# Nanobody variants against a glutaredoxin domain-containing protein

The target was a glutaredoxin domain-containing protein, possibly a single domain of a longer chain, and the binder was a 124-residue nanobody.

Target sequence: MTYVIYSKTGCHQCETAKNFAKARGIDHVVRMLGQDYELSELMDIAQMPVRQMPFIMKTDGQNLKPVGTLQNFMAEVNNA

Starting nanobody: AVQLQASGGGFVQPGGSLRLSCAASGFTSDNYRIGWFRQAPGKEREFVSYIYIGGGSTYYEDSVKGRFTISRDNSKNTVYLQMNSLRAEDTATYYCAAGSLTASLKSADEVDYWGQGTQVTVSS

The predicted pose of the binder on its target:
Amino acid sequence: MTYVIYSKTGCHQCETAKNFAKARGIDHVVRMLGQDYELSELMDIAQMPVRQMPFIMKTDGQNLKPVGTLQNFMAEVNNA
Amino acid sequence: AVQLQASGGGFVQPGGSLRLSCAASGFTSDNYRIGWFRQAPGKEREFVSYIYIGGGSTYYEDSVKGRFTISRDNSKNTVYLQMNSLRAEDTATYYCAAGSLTASLKSADEVDYWGQGTQVTVSS
Repeated sequence: MTYVIYSKTGCHQCETAKNFAKARGIDHVVRMLGQDYELSELMDIAQMPVRQMPFIMKTDGQNLKPVGTLQNFMAEVNNA
Repeated sequence: AVQLQASGGGFVQPGGSLRLSCAASGFTSDNYRIGWFRQAPGKEREFVSYIYIGGGSTYYEDSVKGRFTISRDNSKNTVYLQMNSLRAEDTATYYCAAGSLTASLKSADEVDYWGQGTQVTVSS
């Protein structure tokens, strides 16, 4: 299970998500808006509006599922 | 196994058009991107365009935007690159490429699967 942290430049909560994942030893990748993805593409993949960053998804290599906000990500990791 | 088969290259005059095809097999879901890279002699492979197979979202390198259109057929097994208003600078070997939705398919280093190249030559 790998988490995908969709991030952008100048995003404090995106840095918090990255630091949380590093501190907890969580397998993750970071994707930067404009460099790695476009917002319209992310909404197409997620099948939902994305109104704030970070937006987190998770994958087993074949399936990509939304996790949600920073708070959703931290809650999922903490409840595991 | 995943296989990508590119076709449709050829010789064309400046201002002309070509349509490249990439036949894809071996994927177990729609959660991937297929795109195109190109390589001119003595240069690195350059990103051209990609499409998200599941949803249809597209992205283009700036130099081809407005001239090239990427699409997929109804079966989602074939991806097309319609190249219009071709220029001499578009001359290259074109490679079909595929990667997961987590990969940056804008970088050749993150491509999971490559097809064989097909030559596009734009000359008078």

The site on the target included a largely acidic loop from Gly34 to Glu38 and a helix bearing Ser40, Glu41, Asp44 and Ile45. Strand residues Val4, Tyr6, Val29, Arg31, Thr59 and Leu64 and loop residues Gln62 and Asn63 completed it. Numbering runs sequentially along each chain, without an antibody scheme.

All structures and binding effects here are model predictions, and experiments might show something different. Each variant was made from and compared with the template, the best nanobody up to that point.

## Variant 1: position 33

CDR1 received asparagine in place of Arg33. The starting nanobody could not be placed reliably on the target, so the arginine's partners were unknown. The variant ranked lower and was dropped. Its placement was also uncertain, leaving no contacts to explain the result.

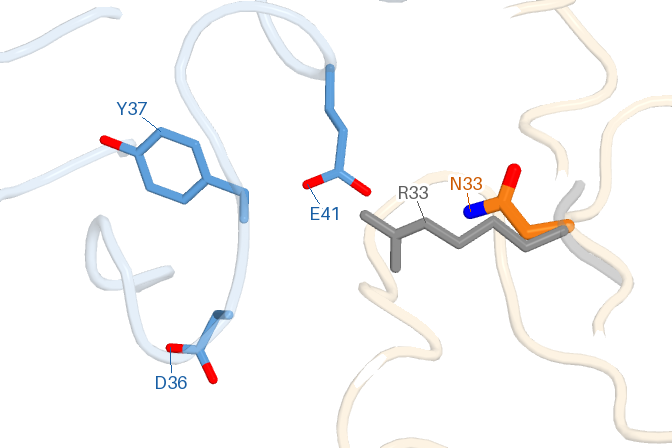
Asparagine (orange) in place of binder Arg33 (gray), with target Asp36, Tyr37 and Glu41 in blue. Throughout, dashed lines are the polar contacts of just the one model drawn; some don't hold up in repeat predictions, and the text doesn't count them.

## Variant 2: position 52

Serine went in place of Tyr52, a CDR2 residue with no assignable contacts yet. The mutation was predicted to be harmful, and tyrosine stayed. No dependable complex emerged, so the loss of aromatic surface was only a possible cause.

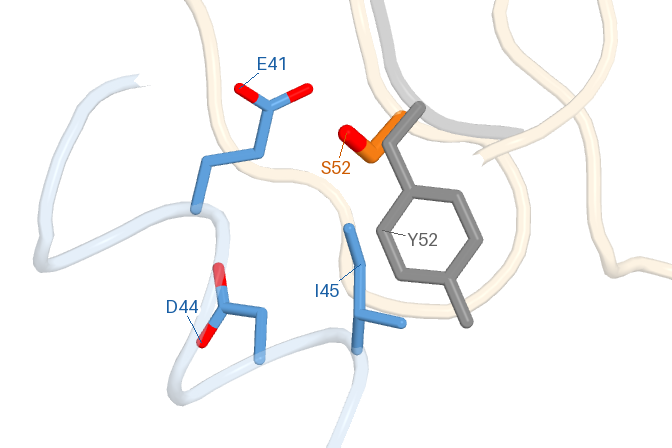
Serine in place of binder Tyr52, with target Glu41, Asp44 and Ile45.

## Variant 3: positions 57 and 104

This variant combined threonine in place of Ser57 in CDR2 with tyrosine in place of Ser104 in CDR3. Neither serine had defined partners. The pair underperformed in silico and was set aside. The binding mode remained unresolved, and the two effects could not be separated.

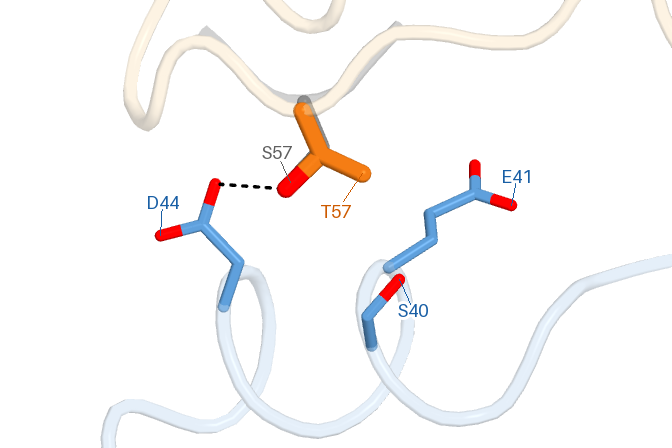
Threonine in place of binder Ser57, with target Ser40, Glu41 and Asp44.

## Variant 4: position 55

Histidine was put in place of Gly55 in CDR2, whose surroundings were likewise undefined. The result ranked below the template, which was retained. There was again no trustworthy structure to interpret, although glycine permits loop shapes that other residues adopt poorly.

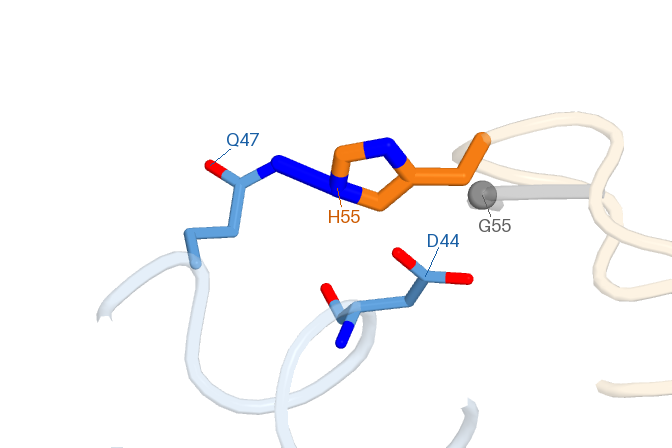
Histidine in place of binder Gly55, with target Asp44 and Gln47.

## Variant 5: position 101

CDR3 took valine in place of Leu101, another residue without known partners. This variant outperformed the starting design in silico and became the template. The nanobody now had a well-defined position, with Val101 resting against target Ile45. The shorter, branched side chain may have fitted this hydrophobic spot more easily than leucine.

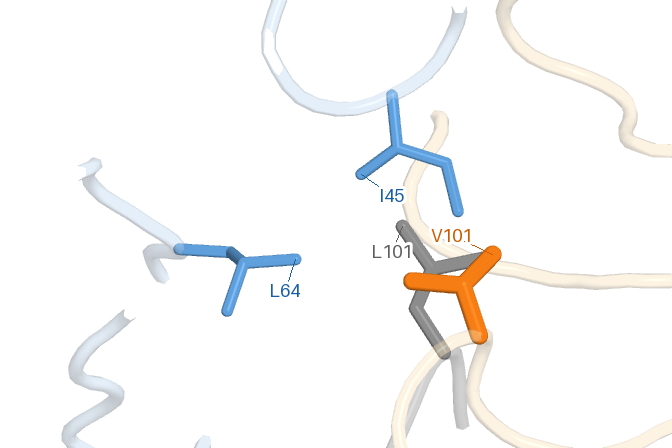
Valine in place of binder Leu101, with target Ile45 and Leu64.

## Variant 6: position 101

Proline in place of Val101 altered the side chain lying against target Ile45. The variant was a far poorer predicted binder, so valine was kept. The complex became uncertain again, perhaps because proline restricts the backbone and lacks an amide hydrogen to donate.

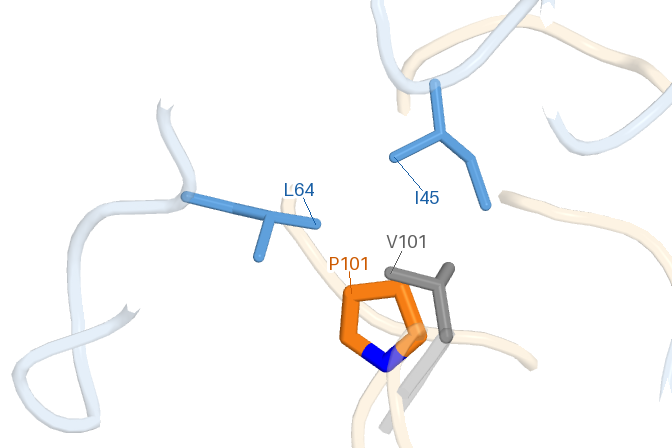
Proline in place of binder Val101, with target Ile45 and Leu64.

## Variant 7: position 104

Proline was tried in place of Ser104, which touched and hydrogen-bonded to target Asp36. The mutation was predicted to be harmless but offered no clear gain, and the template stood. Pro104 still met Asp36 without the hydrogen bond, while a salt bridge between binder Glu110 and target Arg31 disappeared. Neither lost interaction seemed essential.

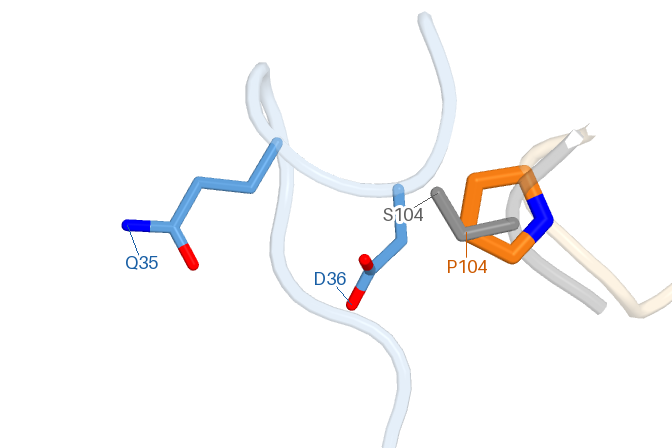
Proline in place of binder Ser104, with target Gln35 and Asp36.

## Variant 8: position 104

Tyrosine in place of Ser104, the neighbor of target Asp36, was now tested alone. It ranked far lower and was discarded. No reliable binding mode remained. Since serine and proline were both accommodated, the aromatic ring was probably too bulky for this position.

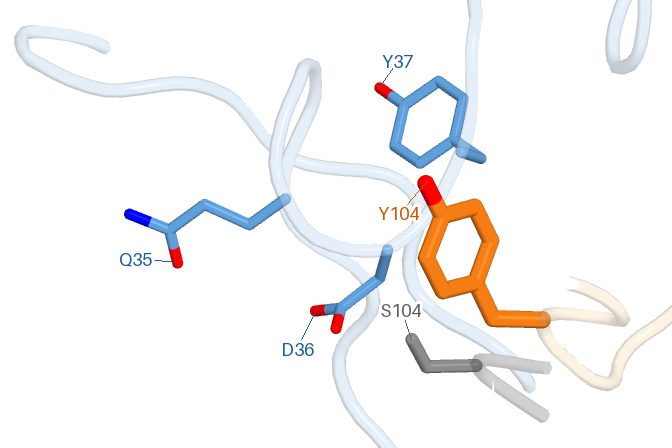
Tyrosine in place of binder Ser104, with target Gln35, Asp36 and Tyr37.

## Variant 9: positions 31 and 52

The binder received leucine in place of Asn31 and phenylalanine in place of Tyr52. The CDR1 asparagine had hydrogen-bonded to the backbone of target Gln62 and touched Leu64, while the tyrosine lay against target Asp44 and Ile45. The ranking hardly moved, and neither mutation was adopted.

Leu31 lost the hydrogen bond but contacted target Asn63 and Leu64, and Phe52 kept both of the tyrosine's partners. Together with the earlier serine result, this suggested that the ring at position 52 mattered more than its hydroxyl.

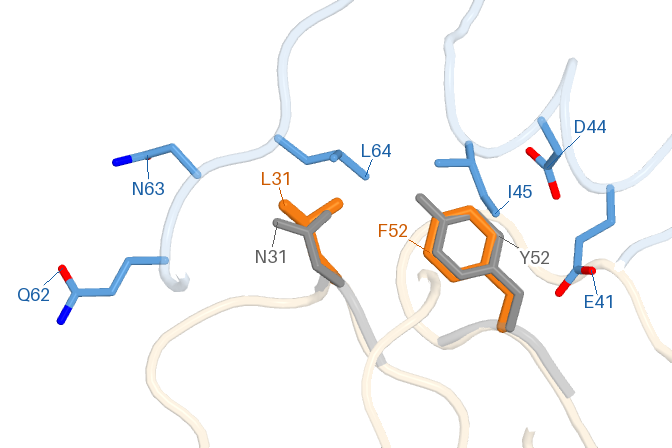
Phenylalanine in place of binder Tyr52 and leucine in place of binder Asn31, with target Glu41, Asp44, Ile45, Gln62, Asn63 and Leu64.

## Variant 10: positions 55 and 102

Arginine in place of Gly55 came with aspartate in place of Thr102. The glycine had only grazed target Asp44. The CDR3 threonine sat against target Val4 and Leu64, and its backbone hydrogen-bonded to target Arg31. The combination was predicted to be very harmful and went no further.

The nanobody no longer had a credible position. A charge beside hydrophobic residues could have been costly, as could the loss of glycine's flexibility, but neither effect was isolated.

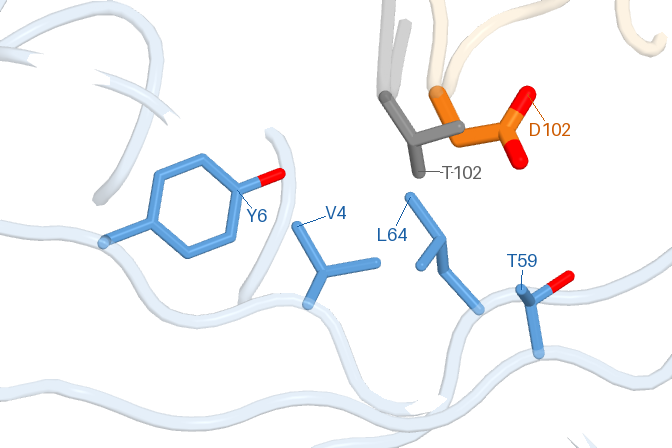
Aspartate in place of binder Thr102, with target Val4, Tyr6, Thr59 and Leu64.

## Variant 11: position 50

Aspartate went in place of Tyr50, a CDR2 residue that leaned on target Glu41 and hydrogen-bonded to it. The variant underperformed severely in silico and was rejected. Its contacts could not be assigned, but replacing a hydrogen-bond donor with a negative charge beside a glutamate was a plausible cause.

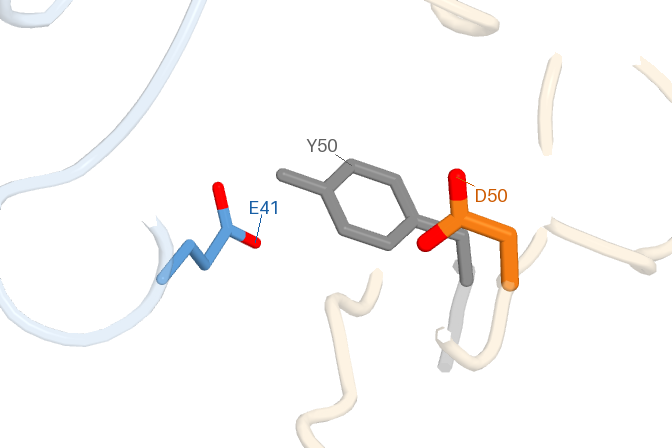
Aspartate in place of binder Tyr50, with target Glu41.

## Variant 12: positions 29 and 33

CDR1 carried glutamine in place of Ser29 and histidine in place of Arg33. The serine had just brushed target Gln62, whereas the arginine formed a salt bridge with target Glu41 and a hydrogen bond to the Asp36 backbone. This variant ranked far lower, leaving the template unchanged.

No convincing complex was obtained. Histidine, like asparagine earlier, may have been too short to reach Glu41, though the mutation at position 29 could also have contributed.

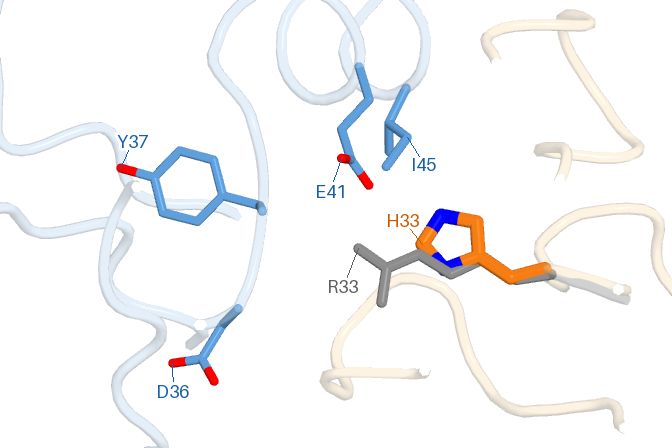
Histidine in place of binder Arg33, with target Asp36, Tyr37, Glu41 and Ile45.

## Variant 13: position 102

Glutamine was introduced in place of Thr102, which contacted target Val4 and Leu64 and bonded through its backbone to target Arg31. The result was a poorer predicted binder, and threonine remained. Gln102 preserved the backbone bond and the Val4 contact but lost Leu64. Compact threonine, with its methyl group, probably suited this nonpolar patch better than a long polar side chain.

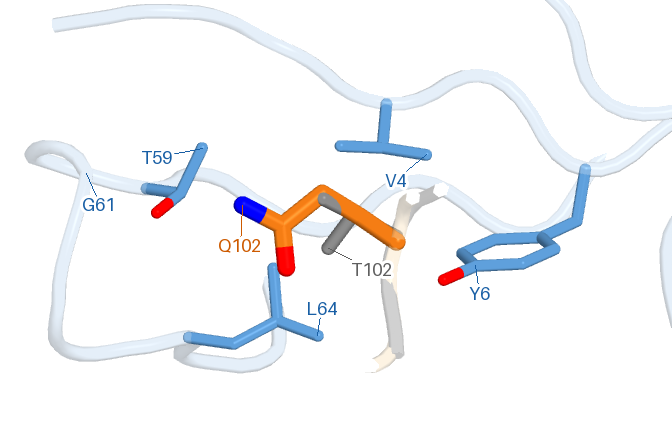
Glutamine in place of binder Thr102, with target Val4, Tyr6, Thr59, Gly61 and Leu64.

## Variant 14: position 50

Proline in place of Tyr50 again changed a hydrogen-bonding partner of target Glu41. It was predicted to be strongly harmful and was not kept. The binding mode became indeterminate. Like aspartate, proline lacked tyrosine's reach and hydroxyl, and it may also have distorted the local backbone.

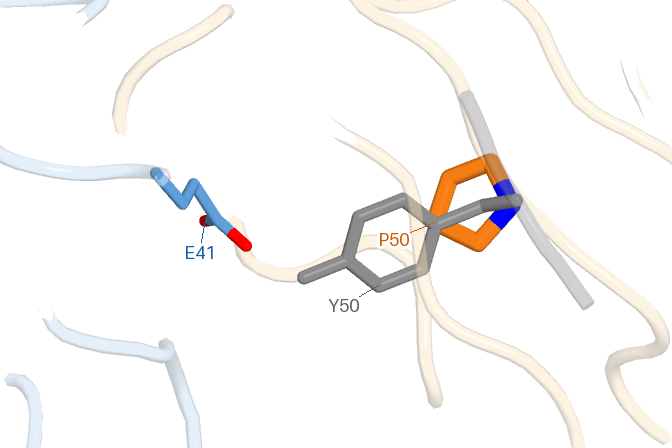
Proline in place of binder Tyr50, with target Glu41.

## Variant 15: positions 33 and 103

Tyrosine in place of Arg33 was paired with glutamine in place of Ala103. The arginine had engaged target Glu41 and the Asp36 backbone, while the CDR3 alanine made only glancing contact with target Arg31 and Asp36. The variant ranked higher, and both mutations entered the template.

Tyr33 lay against target Glu41 and hydrogen-bonded to both it and Arg31. The backbones of binder Gln103 and Val101 also bonded to target Arg31, and binder Lys106 gained a hydrogen bond to the backbone of target Gln35. In exchange, binder Thr102 lost its links to target Arg31 and Leu64, and binder Glu110 lost its salt bridge. The reorganized network around Arg31 may have explained the gain, but neither mutation could be credited alone.

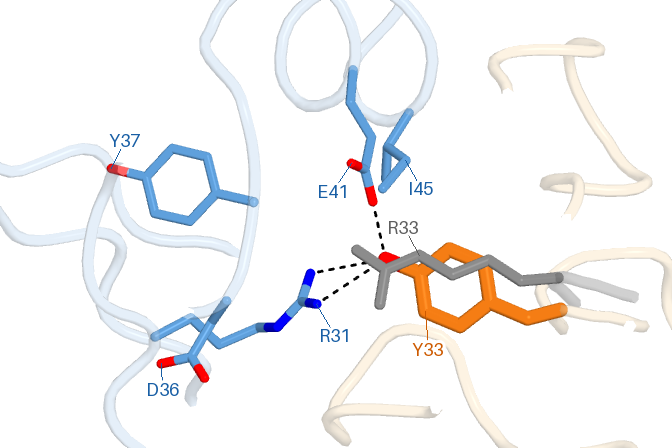
Tyrosine in place of binder Arg33, with target Arg31, Asp36, Tyr37, Glu41 and Ile45.

## Variant 16: position 106

CDR3 received arginine in place of Lys106, whose contact was the hydrogen bond to the backbone of target Gln35. This variant outperformed the template by a wide margin in silico and replaced it.

Arg106 hydrogen-bonded to the backbones of target Gly34 and Gln35, stretched along Gln35, Asp36 and Tyr37, and formed salt bridges with Glu38 and Glu41. Because the charge was unchanged, the benefit likely came from the broad, flat guanidinium group, which can donate hydrogen bonds to more widely spaced acceptors than lysine's amine.

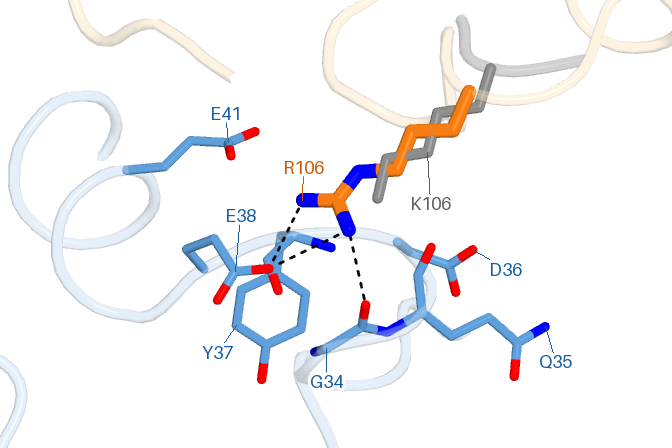
Arginine in place of binder Lys106, with target Gly34 through Glu38 and Glu41.

## Variant 17: positions 101 and 103

Serine in place of Val101 accompanied lysine in place of Gln103. Both outgoing residues bonded through their backbones to target Arg31, and the valine also touched target Ile45. The pair ranked lower and was not carried forward.

Both backbone bonds survived, but the Ile45 contact vanished. Lost hydrophobic packing was a likely reason, although repulsion between the new lysine and target Arg31 could not be excluded.

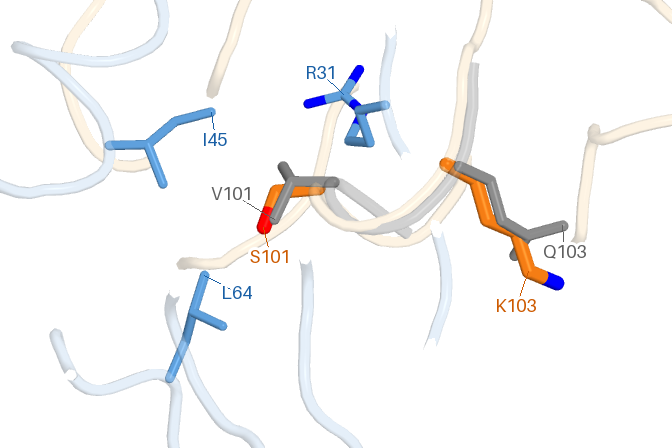
Serine in place of binder Val101 and lysine in place of binder Gln103, with target Arg31, Ile45 and Leu64.

## The resulting design

Variant 16 was the best overall, with a confidently modelled interface and a rank far above the start. It carried tyrosine in place of Arg33, valine in place of Leu101, glutamine in place of Ala103 and arginine in place of Lys106.

Final nanobody: AVQLQASGGGFVQPGGSLRLSCAASGFTSDNYYIGWFRQAPGKEREFVSYIYIGGGSTYYEDSVKGRFTISRDNSKNTVYLQMNSLRAEDTATYYCAAGSVTQSLRSADEVDYWGQGTQVTVSS

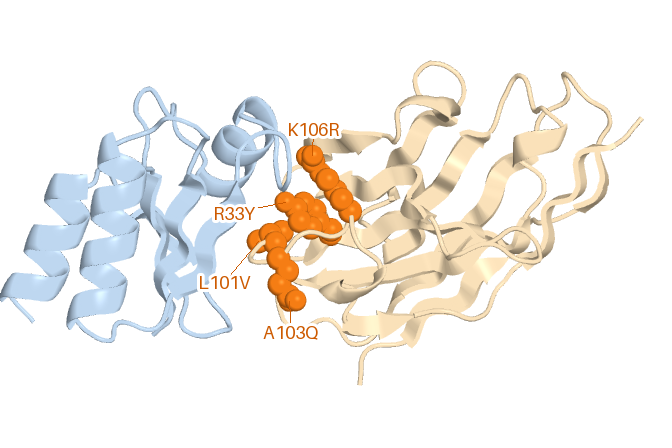
The final complex, with the target in pale blue, the binder in pale orange and side chains that differ from the start as orange spheres.

## What the predictions favored

At the target's acidic loop and helix, the predictions favored long side chains that donate hydrogen bonds. The clearest preference was for arginine at binder position 106, which reached target Glu38, Glu41 and the loop backbone. Binder Tyr50 and Tyr33 also converged on Glu41, although Tyr33 was only introduced together with Gln103. An aromatic ring at position 52 covered target Asp44 and Ile45.

In CDR3, the preferred side chains for the hydrophobic patch were compact and branched: valine at 101 against target Ile45 and threonine at 102 against target Val4. The backbone at 101 and 103 held target Arg31, and a small residue at 104 fitted beside target Asp36. Further contacts, of less certain importance, joined binder Thr28 to target Gln62, binder Asn31 to target Leu64, binder Ser57 to target Glu41 and Asp44, and binder Tyr59 to target Glu38.

Single mutations argued against aspartate or proline at binder position 50, proline or leucine at 101, glutamine at 102 and tyrosine at 104. Asparagine at 33, serine at 52 and histidine at 55 were also disfavored, without a structural explanation. Paired mutations suggested, less firmly, avoiding histidine at 33, arginine at 55, serine at 101, a negative charge at 102 and a positive charge at 103.